# Shaping a minibinder against a bacterial DUF5615 protein

The target, a bacterial DUF5615 domain-containing protein: MTIKFQADNDLNQIIISAVKRRDAAMDFQTAYASGLHGLSDPEVLAIAARDGCILVTHDLKTMPVHFARFLAEQTSSGVILVPQRLSIGEIVDGLSLIWRASSAEKWQNRIAPLPL

The starting binder, 70 residues long: MSEVEKLIETILQIIVAFEKVFGGFDATELVRELIKAIKEAKKSGGSEDSKKKIKKLLKALIKALERYAQ

Co-folded model of the target and the binder:
């Protein structure tokens, strides 16, 4: 299955634009388009899982706890943690590699920080 | 057995991800309990009791993570 990405509320929109410029076929939903404004981490995880999307987030500190709690009762399509220190180029390279080199099935219930 | 293996892999991935993000996360007891759970699952062939024990380890992981994610 083709990978789909979901941007968390705080993900820099420049990342989404840069990813789409690199490869227009990459499906990357914005937080605005998915109605994530004002939602908690558990709610954001639930929407990403409902839509079959890998959640891409800068929330390195608390998302692992929320992800572990979510998996106690539900299935996730995956989470990618993006450290703030990474350049746009590093982030785009990592997301492009995941899209080209893996499948949606491999990301089920998986959480990983960039760089890979 | 496949479901049990996936739960174990999930717990390990969360531990690895968290250690990368938060240096100093001590997962020693969780890893020991995972080893015990793997041995028990092999003996039982992936029974419901094995799944319940691994889910308890996930809850233990959640408690350990809560200490660092304030």
């Amino acid at each position: 299955m083709t990978i789909k990405f979901q941007a968390d509320n705080d993900l820099n929109q420049i990342i989404i634009s840069a990813v789409k410029r690199r490869d227009a076929a990459m499906d990357f939903q914005t937080a605005y388009a998915s109605g994530l404004h004002g939602l908690s981490d558990p709610e954001v995880l639930a929407i990403a899982a409902r839509d079959g999307c890998i959640l891409v987030t800068h929330d390195l500190k608390t998302m692992p706890v929320h992800f572990a709690r979510f998996l106690a009762e539900q299935t996730s399509s995956g989470v990618i943690l993006v450290p703030q220190r990474l350049s746009i180029g590093e982030i785009v390279d990592g997301l492009s590699l995941i899209w080209r080199a893996s499948s949606a099935e491999k990301w089920q219930n998986r959480i990983a920080p960039l760089p890979l | 057995m496949s479901e049990v293996e996936k739960l174990i892999e999930t717990i390990l991935q969360i531990i690895v991800a968290f250690e990368k993000v938060f240096g100093g996360f001590d997962a020693t007891e969780l890893v020991r309990e995972l080893i015990k759970a793997i041995k028990e699952a092999k003996k039982s062939g992936g029974s419901e009791d094995s799944k319940k024990k691994i889910k308890k380890l996930l809850k233990a992981l959640i408690k350990a993570l809560e200490r660092y994610a304030q």

The binder faces the target with its first and third helices. The site includes a target loop carrying Leu60 and Lys61, the helix that follows from Thr62, and a strand running from Arg110 to Pro113. All structures and outcomes here are computed, not measured, and real binding may differ. Each variant is compared with the baseline, the best design up to that point.

## 1. Position 13

Problem: Binder Gln13, in helix 1, rests against target Arg110. Which way does p.Gln13Arg shift predicted affinity?

Solution: Downward. The variant has no reliably modelled pose. Placing a long, positive side chain beside the target's arginine may cause repulsion.

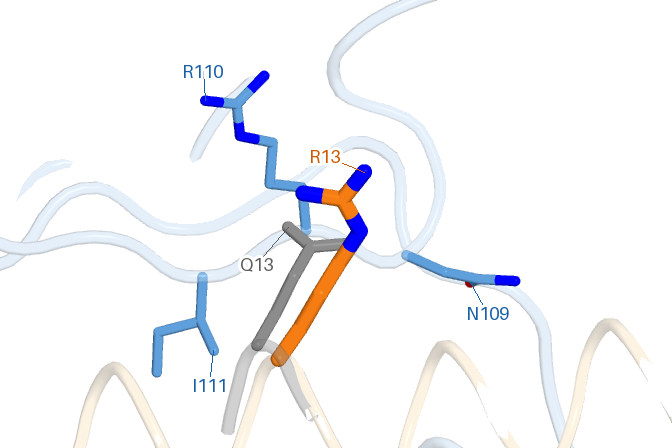
The p.Gln13Arg edit near target Asn109, Arg110 and Ile111, with the old side chain gray, the new one orange and target residues blue. Dashes in these pictures mark polar contacts in a single prediction; a bond that most other predictions lack is treated as absent in the text.

## 2. Position 21

Problem: Binder Val21, further along helix 1, touches target Leu60 and Pro113. Is p.Val21Ala modelled as a weaker or stronger partner?

Solution: Weaker, it appears, and its placement becomes uncertain. Alanine is probably too short to bridge these two nonpolar residues.

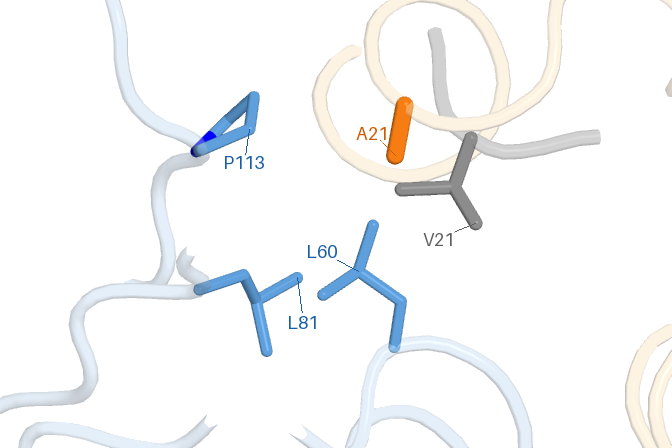
The p.Val21Ala edit with target Leu60, Leu81 and Pro113.

## 3. Position 69

Problem: Binder Ala69, at the end of helix 3, contacts target Thr62. True or false: p.Ala69Gly changes predicted binding very little.

Solution: False; predicted binding deteriorates, with no dependable pose. Glycine removes the methyl group that meets the target and may also loosen the helix end.

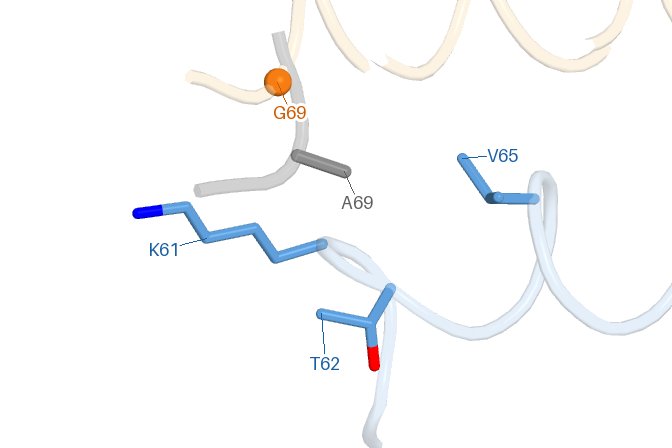
The p.Ala69Gly edit with target Lys61, Thr62 and Val65.

## 4. Position 14

Problem: Binder Ile14, in helix 1, lies against target Phe67, Ala68 and Ile111. Where does p.Ile14Leu take predicted affinity?

Solution: Sharply upward, and this variant becomes the baseline. Leu14 keeps Phe67 and Ala68 but trades Ile111 for Leu71. Binder Phe22 also gains target Pro64, and binder Ala69 gains target Val65. Leucine branches further from the backbone and suits helices well, which may let the whole face settle better.

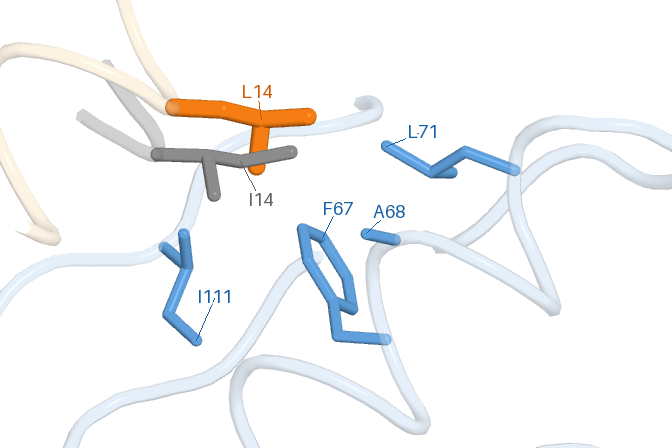
The p.Ile14Leu edit with target Phe67, Ala68, Leu71 and Ile111.

## 5. Position 58

Problem: Binder Leu58, in helix 3, covers target Ala72. Does p.Leu58Asn make a weaker or stronger predicted partner?

Solution: Much weaker, it appears. Asn58 only grazes target Ala68 and Ala72, while binder Leu14 loses target Leu71 and binder Ala69 loses target Val65. A short polar amide is probably poor cover for this nonpolar patch.

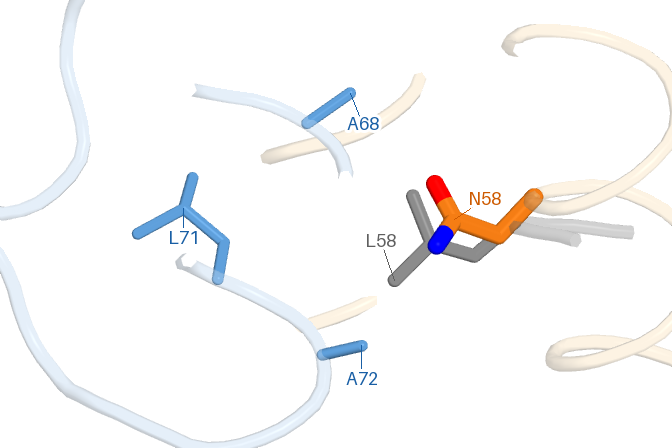
The p.Leu58Asn edit with target Ala68, Leu71 and Ala72.

## 6. Position 62

Problem: Binder Ile62, in helix 3, sits against target Ala68 and Arg69. True or false: p.Ile62Leu has little effect on predicted binding.

Solution: False; predicted binding deteriorates greatly, and no trustworthy pose remains. The swap that helps at position 14 hurts here. Both side chains are equally large and nonpolar, so isoleucine's shape likely matters.

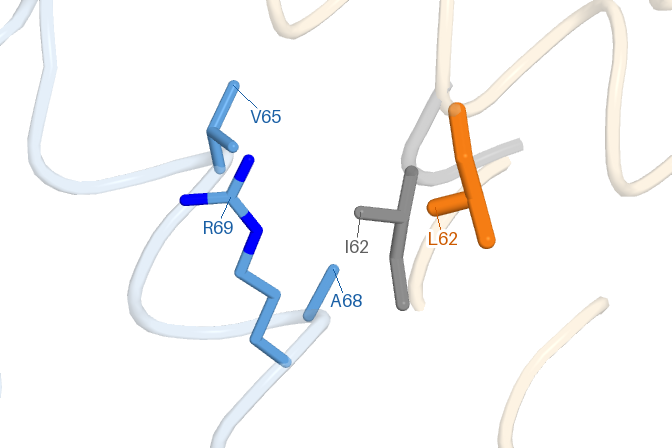
The p.Ile62Leu edit with target Val65, Ala68 and Arg69.

## 7. Position 66

Problem: Binder Glu66, in helix 3, lies along target Arg69 and forms a salt bridge with it. In which direction does p.Glu66Pro move predicted affinity?

Solution: Steeply downward, leaving the pose uncertain. Proline cannot pair with arginine's charge and tends to break helices, so either effect could be responsible.

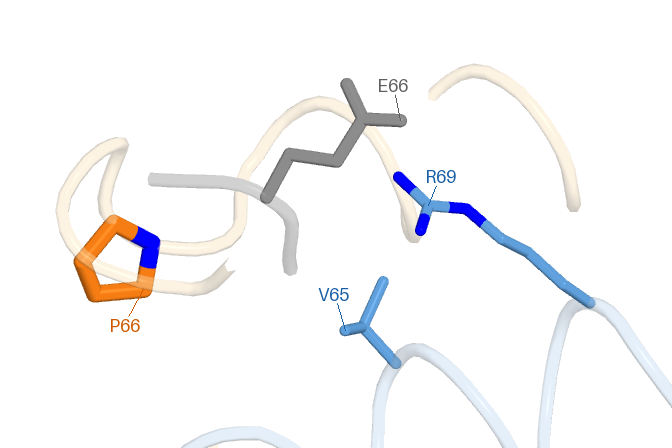
The p.Glu66Pro variant laid onto the baseline's pose, with target Val65 and Arg69.

## 8. Positions 17 and 69

Problem: Binder Ala17, in helix 1, touches target Ile111, while binder Ala69 touches target Thr62 and Val65. Is p.Ala17Val/p.Ala69Ser expected to be a weaker or stronger partner?

Solution: Weaker, it appears. Val17 adds target Pro113, and Ser69 exchanges its packing for a hydrogen bond to the backbone of target Lys61. Binder Gln13 gains a hydrogen bond to the target's Asn109 backbone, and binder Leu14 loses target Leu71. The new bonds may not repay the lost packing, but neither edit is tested alone.

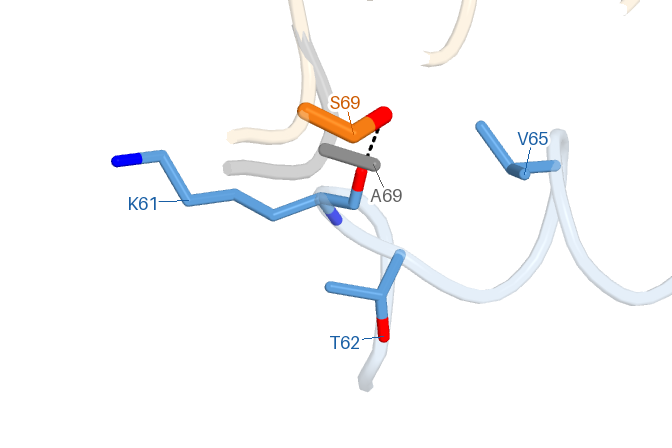
The p.Ala69Ser edit with target Lys61, Thr62 and Val65.

## 9. Position 10

Problem: Binder Thr10, in helix 1, just brushes target Leu71 and Asn109. True or false: p.Thr10Gly leaves predicted binding much as it is.

Solution: True, and the baseline stays. Gly10 still brushes Asn109. Other contacts shuffle: binder Leu7 replaces Leu14 on target Leu71, Leu14 gains target Pro64 and Ile111, and binder Gln13 and Val21 lose some hold on the strand. These changes may cancel out.

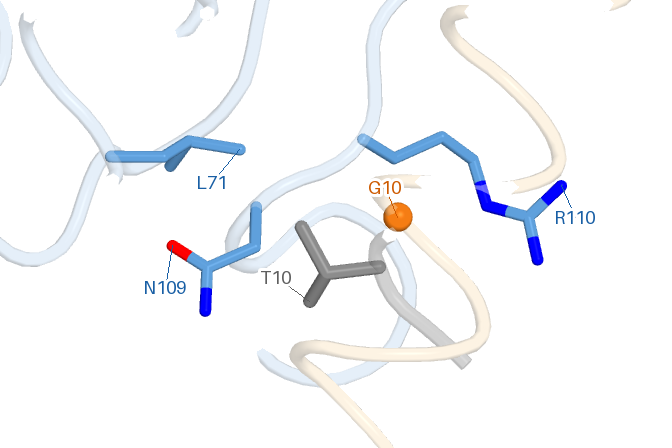
The p.Thr10Gly edit with target Leu71, Asn109 and Arg110.

## 10. Position 18

Problem: Binder Phe18, in helix 1, presses on target Pro64. How does predicted affinity respond to p.Phe18Leu?

Solution: It drops a long way, and the binder cannot be placed with confidence. Aromatic rings stack well against proline, and leucine probably cannot replace that flat face.

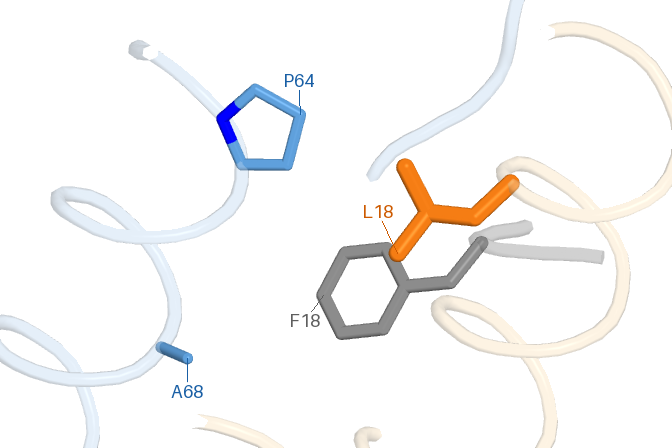
The p.Phe18Leu edit with target Pro64 and Ala68.

## 11. Positions 17 and 65

Problem: Binder Ala17 meets target Ile111, and binder Leu65, in helix 3, meets target Val65. Is p.Ala17Leu/p.Leu65Val a weaker or stronger partner in the prediction?

Solution: Weaker, it appears. The binder's new Val65 keeps the same contact, and Leu17 spreads across target Pro64, Leu81, Ile111 and Pro113. Binder Gln13 gains a bond to the target's Asn109 backbone, but binder Val21 loses target Leu60 and Pro113, and binder Leu14 loses target Leu71. Leu17 may displace its neighbours, though the valine edit could also contribute.

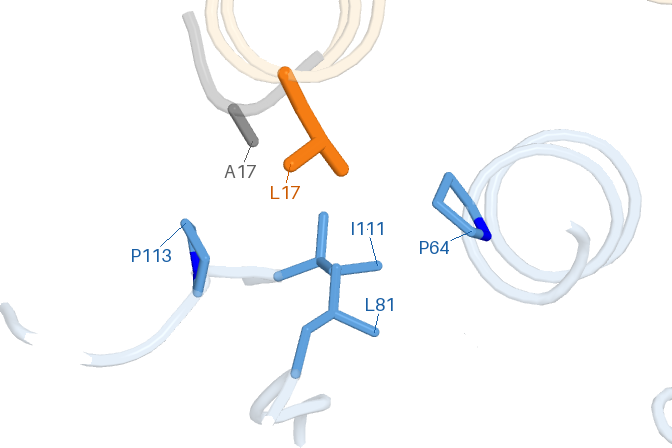
The p.Ala17Leu edit with target Pro64, Leu81, Ile111 and Pro113.

## 12. Position 70

Problem: Binder Gln70, the last residue, makes only glancing contact with target Lys61. True or false: p.Gln70Ser hardly alters predicted binding.

Solution: True, so the edit is not kept. Ser70 makes a backbone hydrogen bond to Lys61, but a bond at a presumably mobile chain end may be worth little.

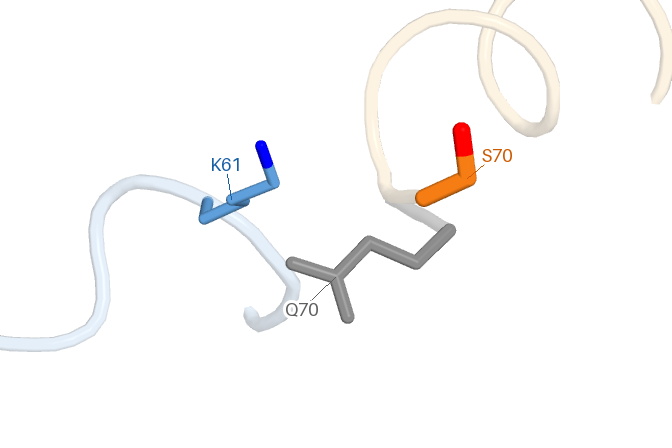
The p.Gln70Ser edit with target Lys61.

## 13. Position 66

Problem: Binder Glu66 packs against target Arg69 and pairs with its charge. Which way does p.Glu66His send predicted affinity?

Solution: Far downward, with no reliable pose. Histidine fits a helix much better than proline does, yet both lack a negative charge. That points to the lost salt bridge as a shared cause.

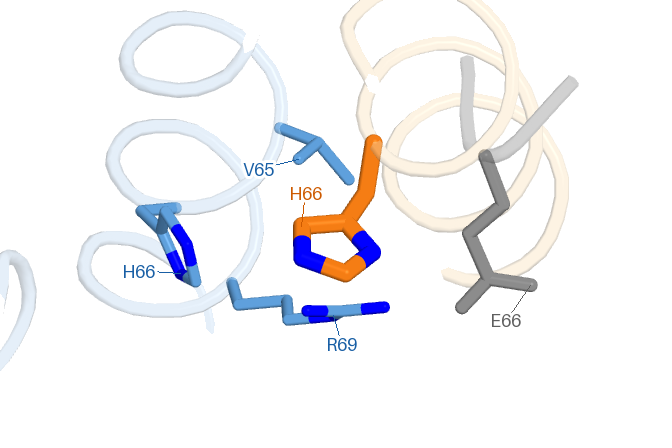
The p.Glu66His variant laid onto the baseline's pose, with the target's Val65, His66 and Arg69.

## 14. Positions 13 and 14

Problem: Binder Gln13 touches target Arg110 and hydrogen-bonds to the Ile111 backbone. Binder Leu14 contacts target Phe67, Ala68 and Leu71. Is p.Gln13Tyr/p.Leu14Val predicted to be a weaker or stronger partner?

Solution: Much weaker, it appears, and its position on the target is unresolved. Tyrosine may crowd the strand, and valine may fall short of the target helix. Their effects cannot be separated here.

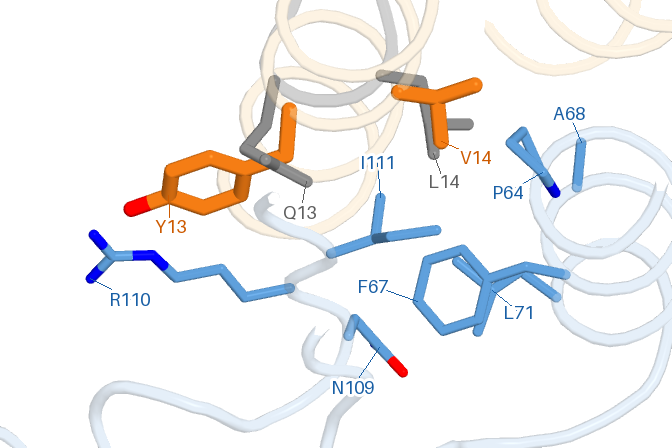
The p.Gln13Tyr/p.Leu14Val edits with target Pro64, Phe67, Ala68, Leu71 and Asn109 to Ile111.

## 15. Position 13

Problem: Binder Gln13 rests on target Arg110 and bonds to the Ile111 backbone. True or false: p.Gln13Asn makes little difference to predicted binding.

Solution: False; predicted binding improves, and the edit joins the baseline. Asn13 keeps both interactions, while binder Leu14 loses target Leu71, so the contacts do not explain the gain. Perhaps the shorter amide gives up less flexibility to make the same bond.

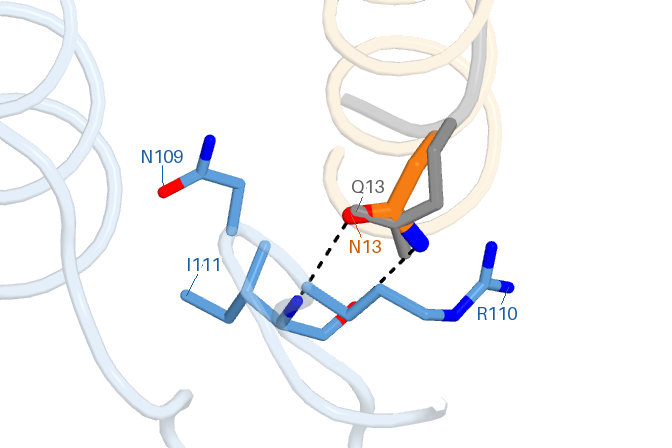
The p.Gln13Asn edit with target Asn109, Arg110 and Ile111.

## 16. Positions 22 and 69

Problem: Binder Phe22, in helix 1, lies against target Lys61 and Pro64, and binder Ala69 now touches just target Val65. In which direction does p.Phe22His/p.Ala69Ile shift predicted affinity?

Solution: Upward, and both edits are carried forward. His22 gives up Pro64, stays against Lys61 and hydrogen-bonds to the backbone of target Leu60 and Lys61. Ile69 covers target Thr62 as well as Val65. A polar ring plausibly suits the loop's backbone, and a larger nonpolar group the helix, but the credit cannot be divided.

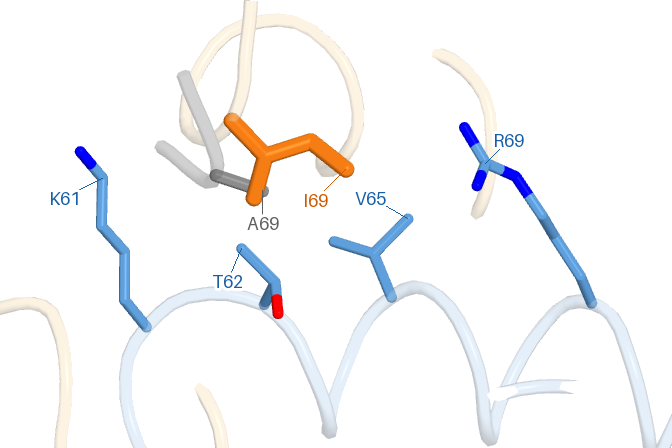
The p.Ala69Ile edit with target Lys61, Thr62, Val65 and Arg69.

## 17. Position 58

Problem: Binder Leu58 rests on target Ala72. Is p.Leu58Trp modelled as a weaker or stronger partner?

Solution: Stronger, it appears, and it becomes the baseline. Trp58 covers target Ala68 and Ala72 and hydrogen-bonds to the Ala68 backbone. Binder Glu66 gains target Val65 as binder Leu65 loses it, and binder Leu14 leaves target Phe67. The small alanines likely leave room for a broad ring that supplies the cover asparagine could not.

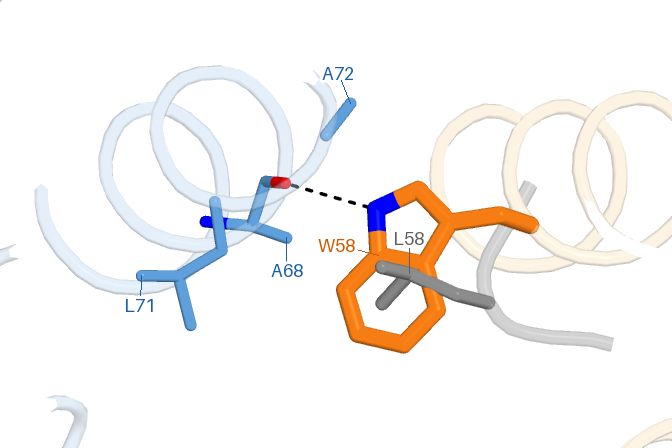
The p.Leu58Trp edit with target Ala68, Leu71 and Ala72.

## What the predictions favor

The best design carries p.Gln13Asn/p.Ile14Leu/p.Phe22His/p.Leu58Trp/p.Ala69Ile: MSEVEKLIETILNLIVAFEKVHGGFDATELVRELIKAIKEAKKSGGSEDSKKKIKKLWKALIKALERYIQ

It is predicted to bind far better than the starting design, and its interface is modelled with confidence.

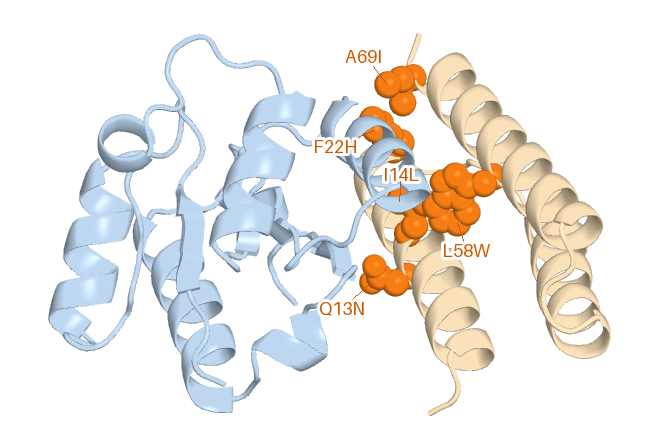
The final complex, with the target pale blue, the binder pale orange and the side chains that differ from the start as orange spheres.

On binder helix 1, the predictions favor a short amide at 13 bonded to the target's Ile111 backbone, leucine at 14 against target Ala68, an aromatic ring at 18 on target Pro64, and valine at 21 spanning target Leu60 and Pro113. Alanine remains at 17, where both larger replacements lose ground, though only in paired edits.

On helix 3, they favor tryptophan at 58 over the target's two alanines, isoleucine at 62, and glutamate at 66 paired with target Arg69. Binder Lys55 forms another salt bridge, with target Glu73, whose value is untested. Histidine at 22 and isoleucine at 69 are favored as a pair, while positions 10 and 70 tolerate the smaller residues tried.

The predictions argue against arginine at 13, shrinking 21 or 69, a small polar residue at 58 and losing the negative charge at 66. They also disfavor leucine at 18 or 62, where this target seems to want a particular shape as well as a nonpolar surface.